# Editing a minibinder against SpoIIAA-like

Target, SpoIIAA-like: METEWSFGPHSLSFEAPDTAKFVLRGPLEHAEMLAIRAQLEELRNRQGPLYLLGDVRQSTGYSLESRQAIGAEKERVPYTAVAFFGASFTMKTVSNMILRANSILGRSTGTQAVFMDTEEEARAWLAAQRAKSSSE

Starting binder: DDDEDDEDSEEDEEKAKKLAEILKEYYNKGKLSPEDERYLERYMKNISPRIAKRAVEIFEEENGKDLFSYLIRN

The predicted pose of the binder on its target:
């Protein structure tokens, strides 16, 4: 079936067997977020656990914080882990501080999230997350 | 685990309040002023886990638990 989708200026692509790559361009509207989430749920239902790779080099502001915090809830999400890359220094620093604070406060959920500088780093981190899941 | 100095709680409180203000600015605007970016850059190298925890607690007291609710809604 199709392995690439567009949601306004944003795109999603599936990389077999378990990776969904998401590219953000500009702000992410809530309707677009809901549509992307629905597509990810369909992918998870057909392919099993998903690992998200987020390219945020062209994203600005608000929407990245939204995705980062999804893992702090105990509600279901359509993915096991997400790694973003290409965020500005400020976005990466604030996001990582919030993630660390939530871990210290004991709010870790089943979904892990991280911000990296490069795609290579993000993919390496996801590979490590896969290894942890396989050992369970 | 913790290797921070507990004797400096007054300075730690001031730092935590500043970080909470930075979190609020970023939460509301999606970006920071150059001065606040410089503060994060300097402070990131020496931030203790307790200060990070305290900053999030202060932020949540002002906004309730909206940090998590806000991020879930969007």
């Amino acid at each position: 079936m199709e392995t690439e989708w567009s949601f306004g200026p944003h795109s999603l692509s599936f990389e077999a067997p378990d990776t969904a790559k998401f590219v953000l361009r500009g702000p992410l509207e809530h309707a677009e977020m809901l549509a992307i989430r629905a597509q990810l749920e369909e992918l998870r239902n057909r392919q099993g656990p998903l690992y998200l790779l987020g390219d945020v080099r062209q994203s600005t502001g608000y929407s990245l914080e939204s995705r980062q915090a999804i893992g702090a809830e105990k509600e279901r999400v359509p993915y096991t882990a997400v790694a973003f890359f290409g965020a500005s220094f400020t976005m990466k620093t604030v996001s990582n501080m919030i993630l660390r604070a939530n871990s210290i406060l004991g709010r870790s959920t089943g979904t892990q999230a991280v911000f990296m500088d490069t795609e290579e780093e993000a993919r390496a981190w996801l590979a490590a997350q896969r290894a942890k899941s396989s050992s369970e | 685990d913790d290797d921070e100095d507990d004797e400096d709680s007054e300075e730690d409180e001031e730092k935590a309040k500043k970080l909470a203000e930075i979190l609020k600015e970023y939460y509301n605007k999606g970006k920071l002023s150059p001065e606040d970016e410089r503060y994060l850059e300097r402070y990131m190298k020496n931030i203790s886990p307790r200060i990070a925890k305290r900053a999030v607690e202060i932020f949540e007291e002002e906004n309730g638990k909206d940090l998590f609710s806000y991020l879930i809604r969007n």

All structures and binding effects here are computed estimates that still need testing by experiment.

## Helix 1 and the C-terminal tail

Q: True or false: Y to F at position 27, in binder helix 1, would cost the binder some predicted binding.

A: False; predicted binding is about the same. Neither version can be placed reliably on the target, so contacts say nothing about the lost hydroxyl. The starting design remains the template, the best design so far, from which each candidate is made.

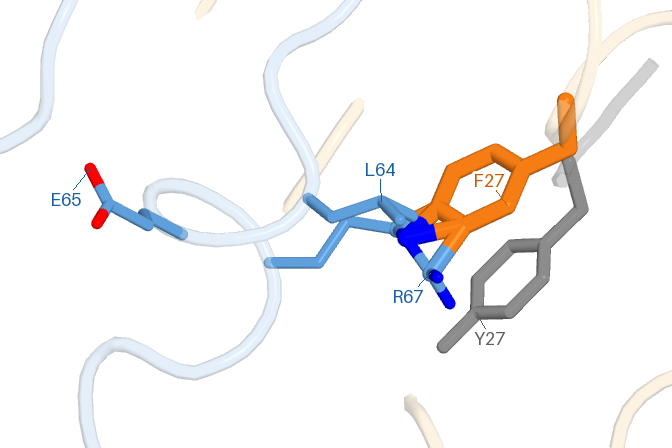
Y to F at position 27 near target L64, E65 and R67, with the old side chain gray, the new one orange and target residues blue. In every panel, a dashed line is a polar contact in that particular model; a bond that most other predictions lack is treated as absent in the text.

Q: Weaker or stronger: the binder with S to F at position 69, in its tail loop?

A: Stronger, by prediction. The binder now has a credible placement, with F69 against target K74. An aromatic ring probably covers the lysine's hydrocarbon stem better than a small serine can. This candidate becomes the template.

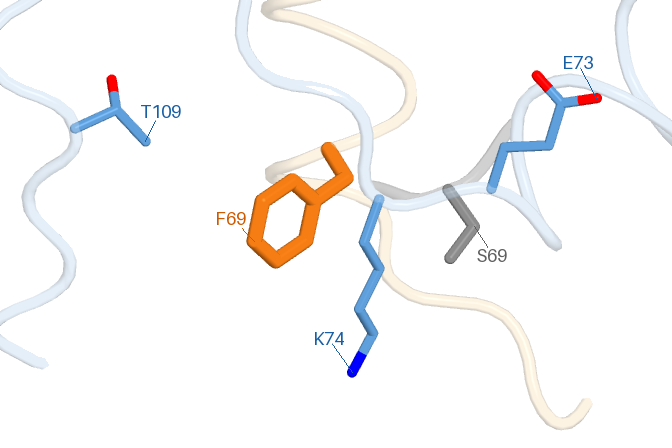
S to F at position 69 with target E73, K74 and T109, the old binder laid onto the new pose.

Q: Does F to K at tail position 68 strengthen binding?

A: Yes, it strengthens predicted binding, and the edit is kept. F68 lies against target N102, R107, S108 and T109, whereas K68 keeps only R107. The backbone of binder L67 gains a hydrogen bond to target N102, and binder Y70 leaves target R67 and replaces binder L71 on target I98. This rearrangement may outweigh a lost salt bridge between binder D66 and target R107.

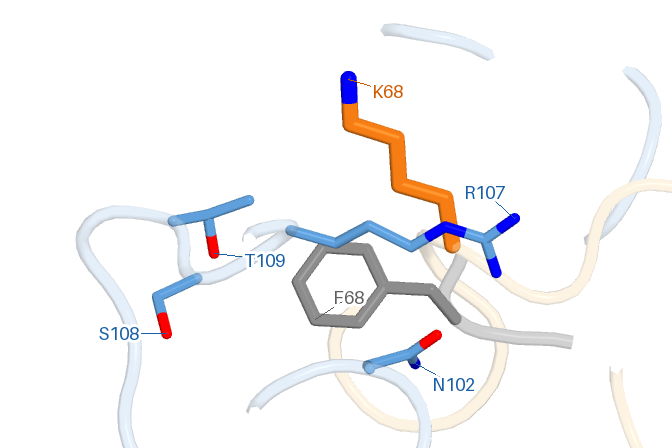
F to K at position 68 with target N102, R107, S108 and T109.

Q: True or false: N to Q at position 74, the tail's tip, would cost some binding.

A: False; modelled binding is retained, and the template stays. N74 makes a backbone hydrogen bond to target Y62, while the longer Q74 only grazes target Y62 and F84. New packing of binder Y70 against target S95 may compensate.

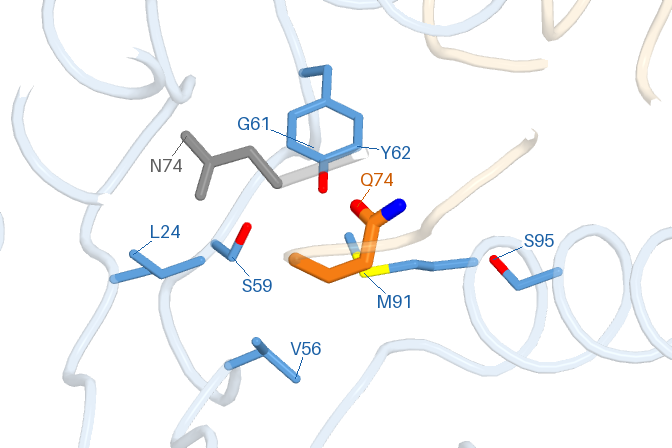
N to Q at position 74 with target Y62, M91 and S95, the old binder laid onto the new pose.

## The helical body and the tail together

Q: Weaker or stronger: the binder with N to D at position 28 in helix 1, L to G at position 40 in helix 2, and L to F at tail position 71?

A: Much weaker in the prediction, so the template stays. D28 lacks N28's backbone hydrogen bond to target R67. G40 gives up leucine's packing against target F89, and glycine tends to destabilize helices. F71 keeps target S95 and L99, adding F115 and a backbone hydrogen bond to Y79. The losses in the binder's helices are plausible causes, but no edit is isolated.

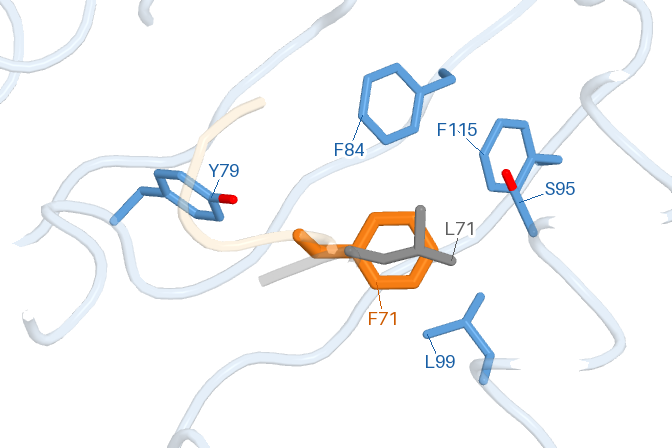
L to F at position 71 with target Y79, F84, S95, L99 and F115.

Q: Does combining L to V at position 40, P to M at position 49 in helix 3, and K to E at position 68 strengthen binding?

A: No, computed binding gets far weaker, and the edits are dropped. V40 moves from target F89 to T93 and V94, while M49 keeps proline's partners, target R100 and I104. E68 trades packing against target R107 for a hydrogen bond to T109, and binder E37 loses its hydrogen bond to target T90. Both candidates that replace binder L40 fare badly, suggesting that leucine matters, though each carries other edits.

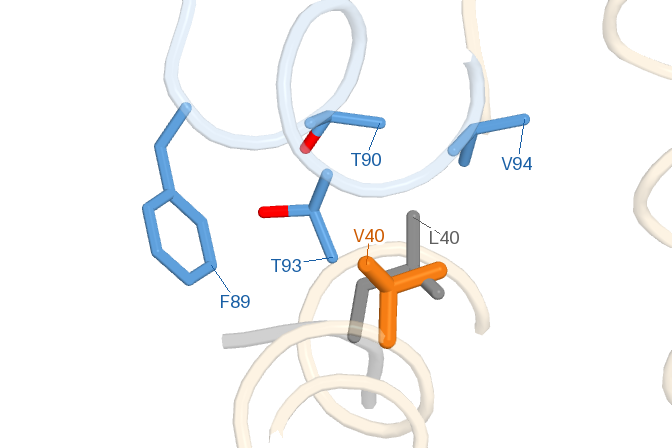
L to V at position 40 with target F89, T90, T93 and V94.

Q: True or false: E to D at position 60 in helix 3, with L to F at position 67 and N to I at position 74 in the tail, would cost some binding.

A: False; expected binding is retained, and the template is unchanged. D60 preserves the salt bridge to target R107. F67 moves to target G71, giving up packing against I98 and a backbone hydrogen bond to N102. I74 leaves target Y62 for the hydrophobic F22, L28 and I36. Gains and losses may cancel.

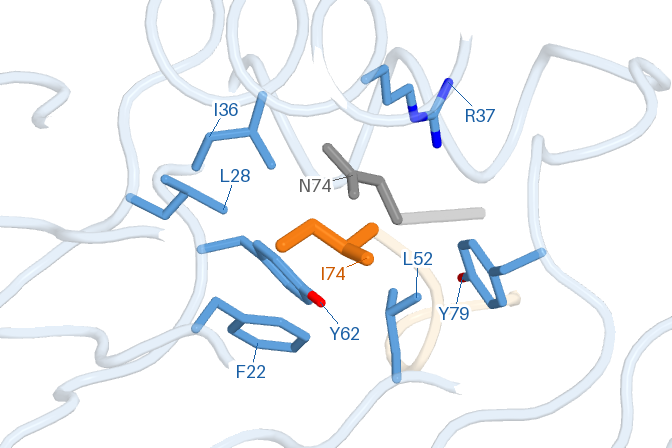
N to I at position 74 with target F22, L28, I36, R37, Y62 and Y79.

Q: Weaker or stronger: the binder with I to M at position 47, in the loop before helix 3, P to F at position 49, and L to I at position 71?

A: Neither, by prediction, so the template stays. M47 still meets target M97 and adds a backbone hydrogen bond to R100, while F49 remains on target R100 and I104. I71 extends leucine's contacts with target S95 and L99 to I98 and F115, but binder R73 loses its backbone hydrogen bond to target Y62. Added contacts do not guarantee a better candidate.

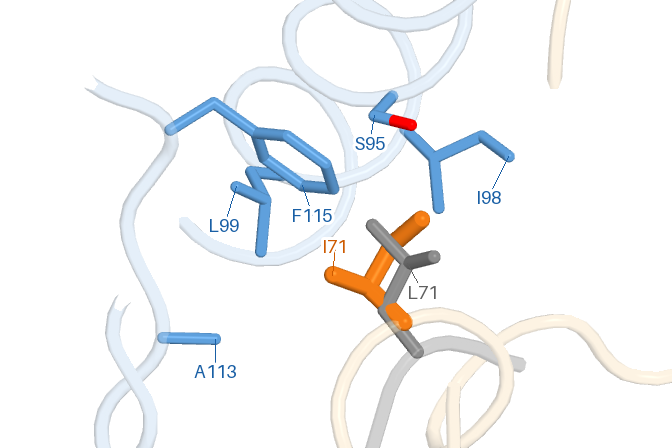
L to I at position 71 with target S95, I98, L99, A113 and F115.

Q: Does E to W at position 37, in helix 2, strengthen binding?

A: No, predicted binding gets far weaker, and the template keeps E37. The glutamate hydrogen bonds to target T90, while with tryptophan the binder has no dependable placement. The bulky indole cannot accept that bond as a carboxylate does, and it may also crowd the target's helix.

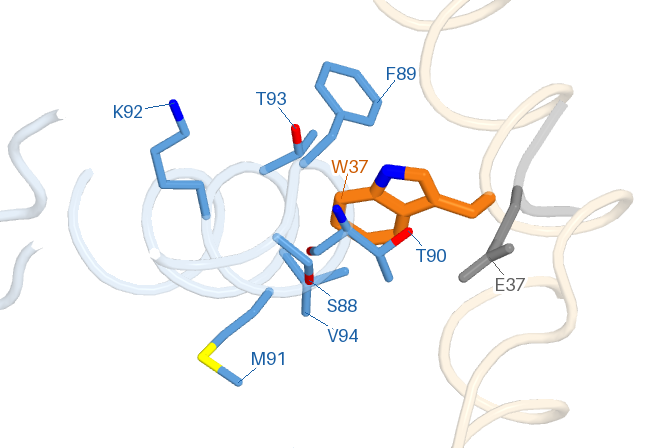
E to W at position 37 with target F89, T90 and T93, the candidate laid onto the template's pose.

Q: True or false: I to P at tail position 72 would cost some binding.

A: True, some modelled binding is lost, so I72 stays. Isoleucine rests against target V77 and T109, with a backbone hydrogen bond to Y79. Proline sits instead against target Y62, F84 and M91. Its constrained ring and missing amide hydrogen probably disturb the tail's path along the target.

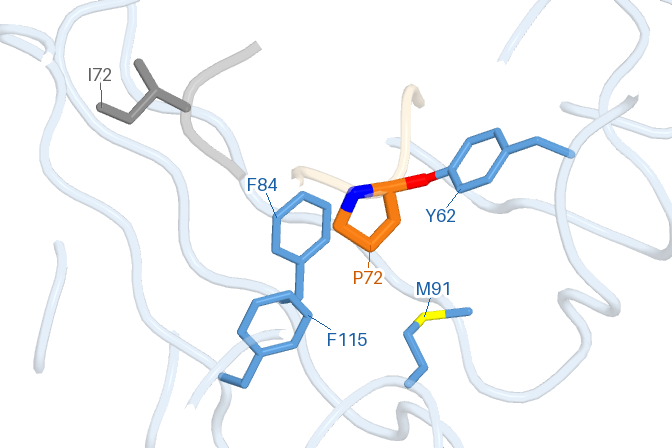
I to P at position 72 with target Y62, F84, M91 and F115, the old binder laid onto the new pose.

Q: Weaker or stronger: the binder with L to V at position 71?

A: Stronger, as computed, and this candidate becomes the template. Valine keeps target S95 and L99 and adds I98 and F115. Binder K68 gains target N102 and T109, and binder A52 meets target M97, although binder R73 loses its bond to target Y62. A compact, beta-branched side chain seems to fit this patch. Isoleucine reaches the same residues without a gain, perhaps because of its size or its companion edits.

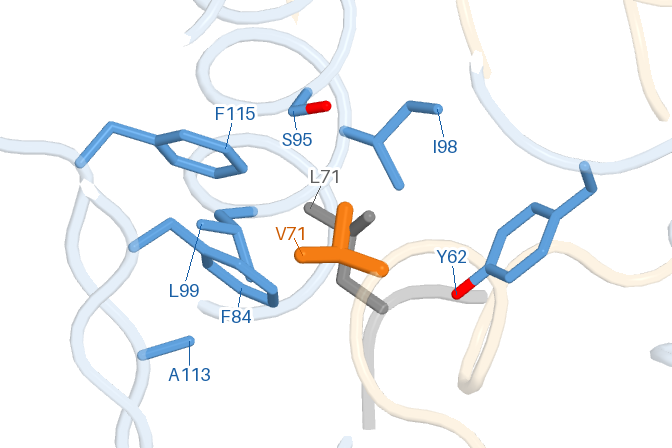
L to V at position 71 with target S95, I98, L99 and F115.

Q: Does E to R at position 41, in helix 2, strengthen binding?

A: No, predicted binding stays about the same, and E41 remains. Both side chains lean on target F89, probably through their hydrocarbon stems, which would explain why reversing the charge matters little. Binder A52 loses contact with target M97 at no evident cost.

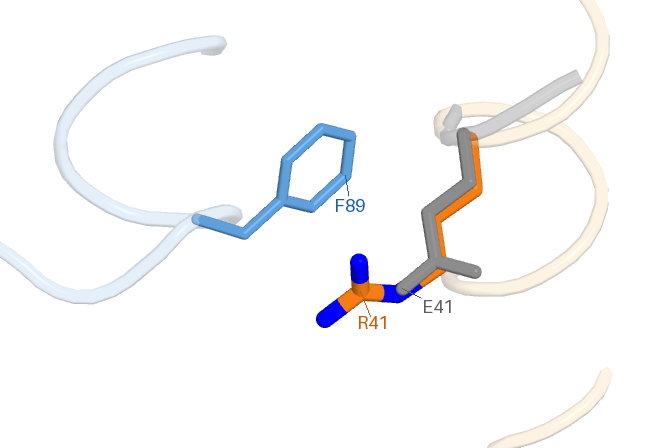
E to R at position 41 with target F89.

## The tip of the tail

Q: True or false: N to F at position 46, in helix 2, with N to F at position 74 would cost some binding.

A: False; the candidate gains predicted binding, and both edits enter the template. Position 46 has no lasting target contact before or after. Where N74 now only brushes target M33, F74 lies against target F22 and L28 and makes a backbone hydrogen bond to R37. Binder R73 also regains its bond to target Y62. Hydrophobic packing at the tip is the likelier cause, though this pair cannot establish it.

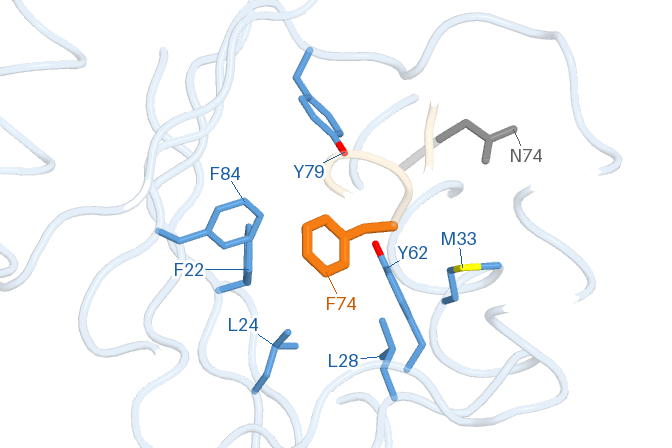
N to F at position 74 with target F22, L24, L28 and M33, the old binder laid onto the new pose.

Q: Weaker or stronger: the binder with F to Q at position 74?

A: Weaker, by prediction, so F74 stays. Glutamine leaves target F22, L28 and R37 for Y62, F84 and S95, and its new hydrogen bonds apparently cannot replace the ring's packing. Because binder F46 is unchanged, this candidate shows that F74 itself contributes.

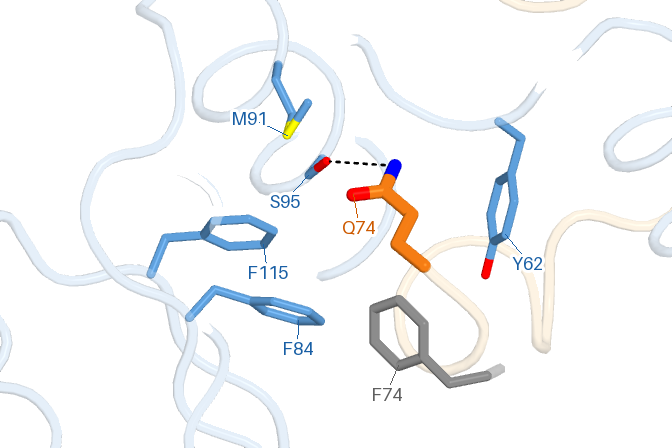
F to Q at position 74 with target Y62, F84 and S95, the old binder laid onto the new pose.

Q: Does combining G to M at position 30, in the loop after helix 1, with Y to F at position 70 and R to G at position 73 in the tail strengthen binding?

A: Yes, it strengthens modelled binding, and all three edits join the template. M30 settles against target G61 and R67, where glycine makes scant contact. F70 keeps tyrosine's partners, target R67 and I98. Binder R73 forms a salt bridge with target E73 but lies near the like charge of target R37. G73 instead makes backbone hydrogen bonds to target R37, Y62 and R76. Less repulsion and a more flexible backbone may help, but the credit cannot be divided.

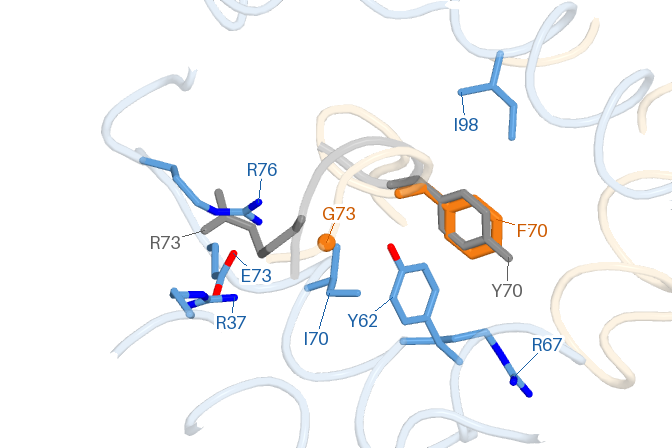
R to G at position 73 and Y to F at position 70 with target R37, Y62, R67, E73, R76 and I98.

## Helix 2 and the binder's loops

Q: True or false: E to L at position 41 would cost some binding.

A: False; computed binding is retained, and the template keeps E41. Leucine touches target F89 as glutamate does, while binder M44 loses target T93. A more hydrophobic side chain appears to offer no advantage here.

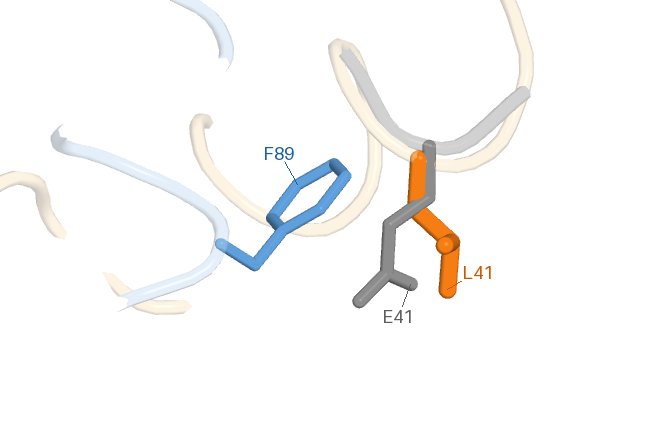
E to L at position 41 with target F89.

Q: Weaker or stronger: the binder with E to D at position 41, F to L at position 70, and V to A at position 71?

A: Weaker in the prediction, so the edits are dropped. D41 keeps target F89, and L70 keeps target R67 and I98. A71 loses valine's reach to target F115 and its backbone hydrogen bond to Y62, while binder L67 loses its bond to target N102. Alanine may underfill the site, though the other edits could contribute.

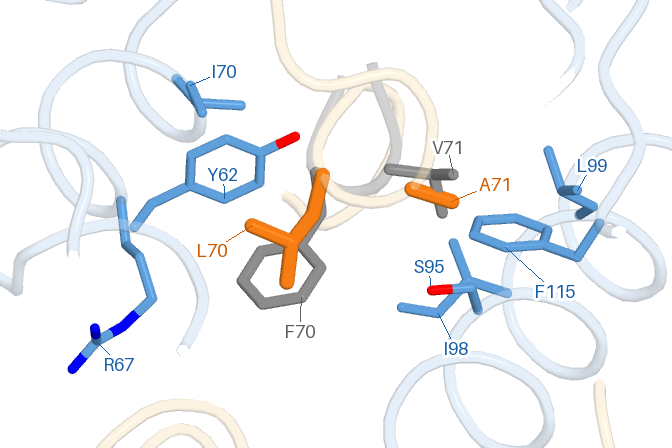
V to A at position 71 and F to L at position 70 with target Y62, R67, I98 and F115.

Q: Does L to F at position 67 with F to Y at position 69 strengthen binding?

A: No, expected binding gets far weaker, and the template stays. F67 keeps target I98 but loses the backbone hydrogen bond to N102. F69 spreads across the target loop from E73 to R76 and reaches T109, whereas Y69 retains only T109. Since F67 also appears in a candidate with no net loss, suspicion falls on tyrosine's hydroxyl, though neither edit is tested alone.

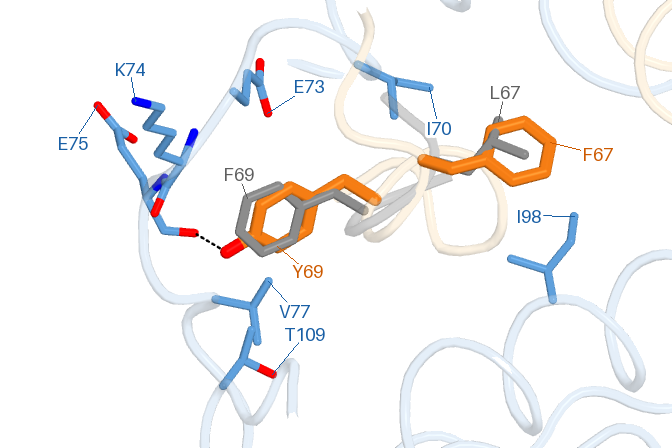
F to Y at position 69 and L to F at position 67 with target E73, K74, E75, I98 and T109.

Q: True or false: M to G at position 30, S to T at loop position 48, and E to R at position 61 in helix 3 would cost some binding.

A: False; predicted binding is retained, and the template stands. G30 loses methionine's packing against target G61 and R67. Position 48 only skims target R100 either way, and position 61 has no steady partner. Binder M30 therefore seems dispensable, although new contacts, such as binder F74 with target L24, may mask its loss.

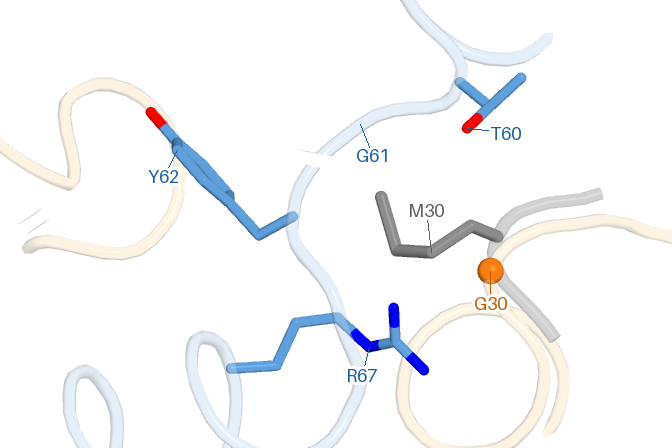
M to G at position 30 with target T60, G61, Y62 and R67.

## The whole interface

The best design, predicted to bind far better than the start: DDDEDDEDSEEDEEKAKKLAEILKEYYNKMKLSPEDERYLERYMKFISPRIAKRAVEIFEEENGKDLKFFVIGF

It carries the new binder residues M30, F46, K68, F69, F70, V71, G73 and F74.

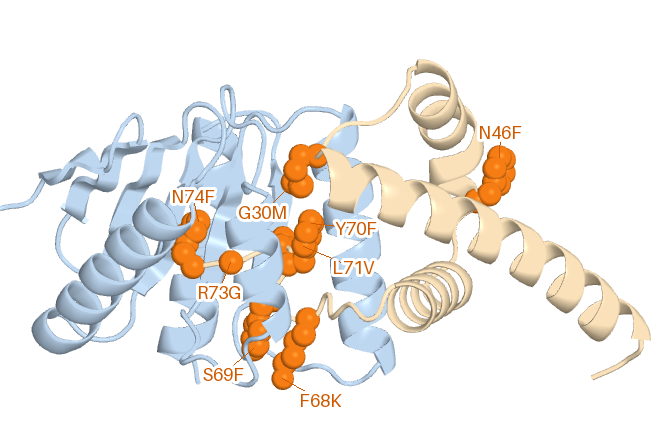
The final complex, with the target pale blue, the binder pale orange and side chains that differ from the start as orange spheres.

The predictions favor a largely hydrophobic tail whose backbone can hydrogen bond to the target. Single edits support binder F69 against the target loop around K74, a compact V71 against target I98, L99 and F115, and F74 against target F22 and L28. They also favor lysine over phenylalanine at binder position 68 and isoleucine over proline at 72. Binder F70 and G73 have support only within a group of edits.

Along the target's helical stretch from F89 to L105, the predictions favor keeping binder E37 as a hydrogen bond partner for target T90, and probably binder L40 against target F89. Binder position 41 accepts acidic, basic or hydrophobic side chains.

The predictions argue against tryptophan at binder position 37, proline at 72 and glutamine in place of F74. With less certainty, they also disfavor smaller side chains at 40, tyrosine at 69 and alanine at 71.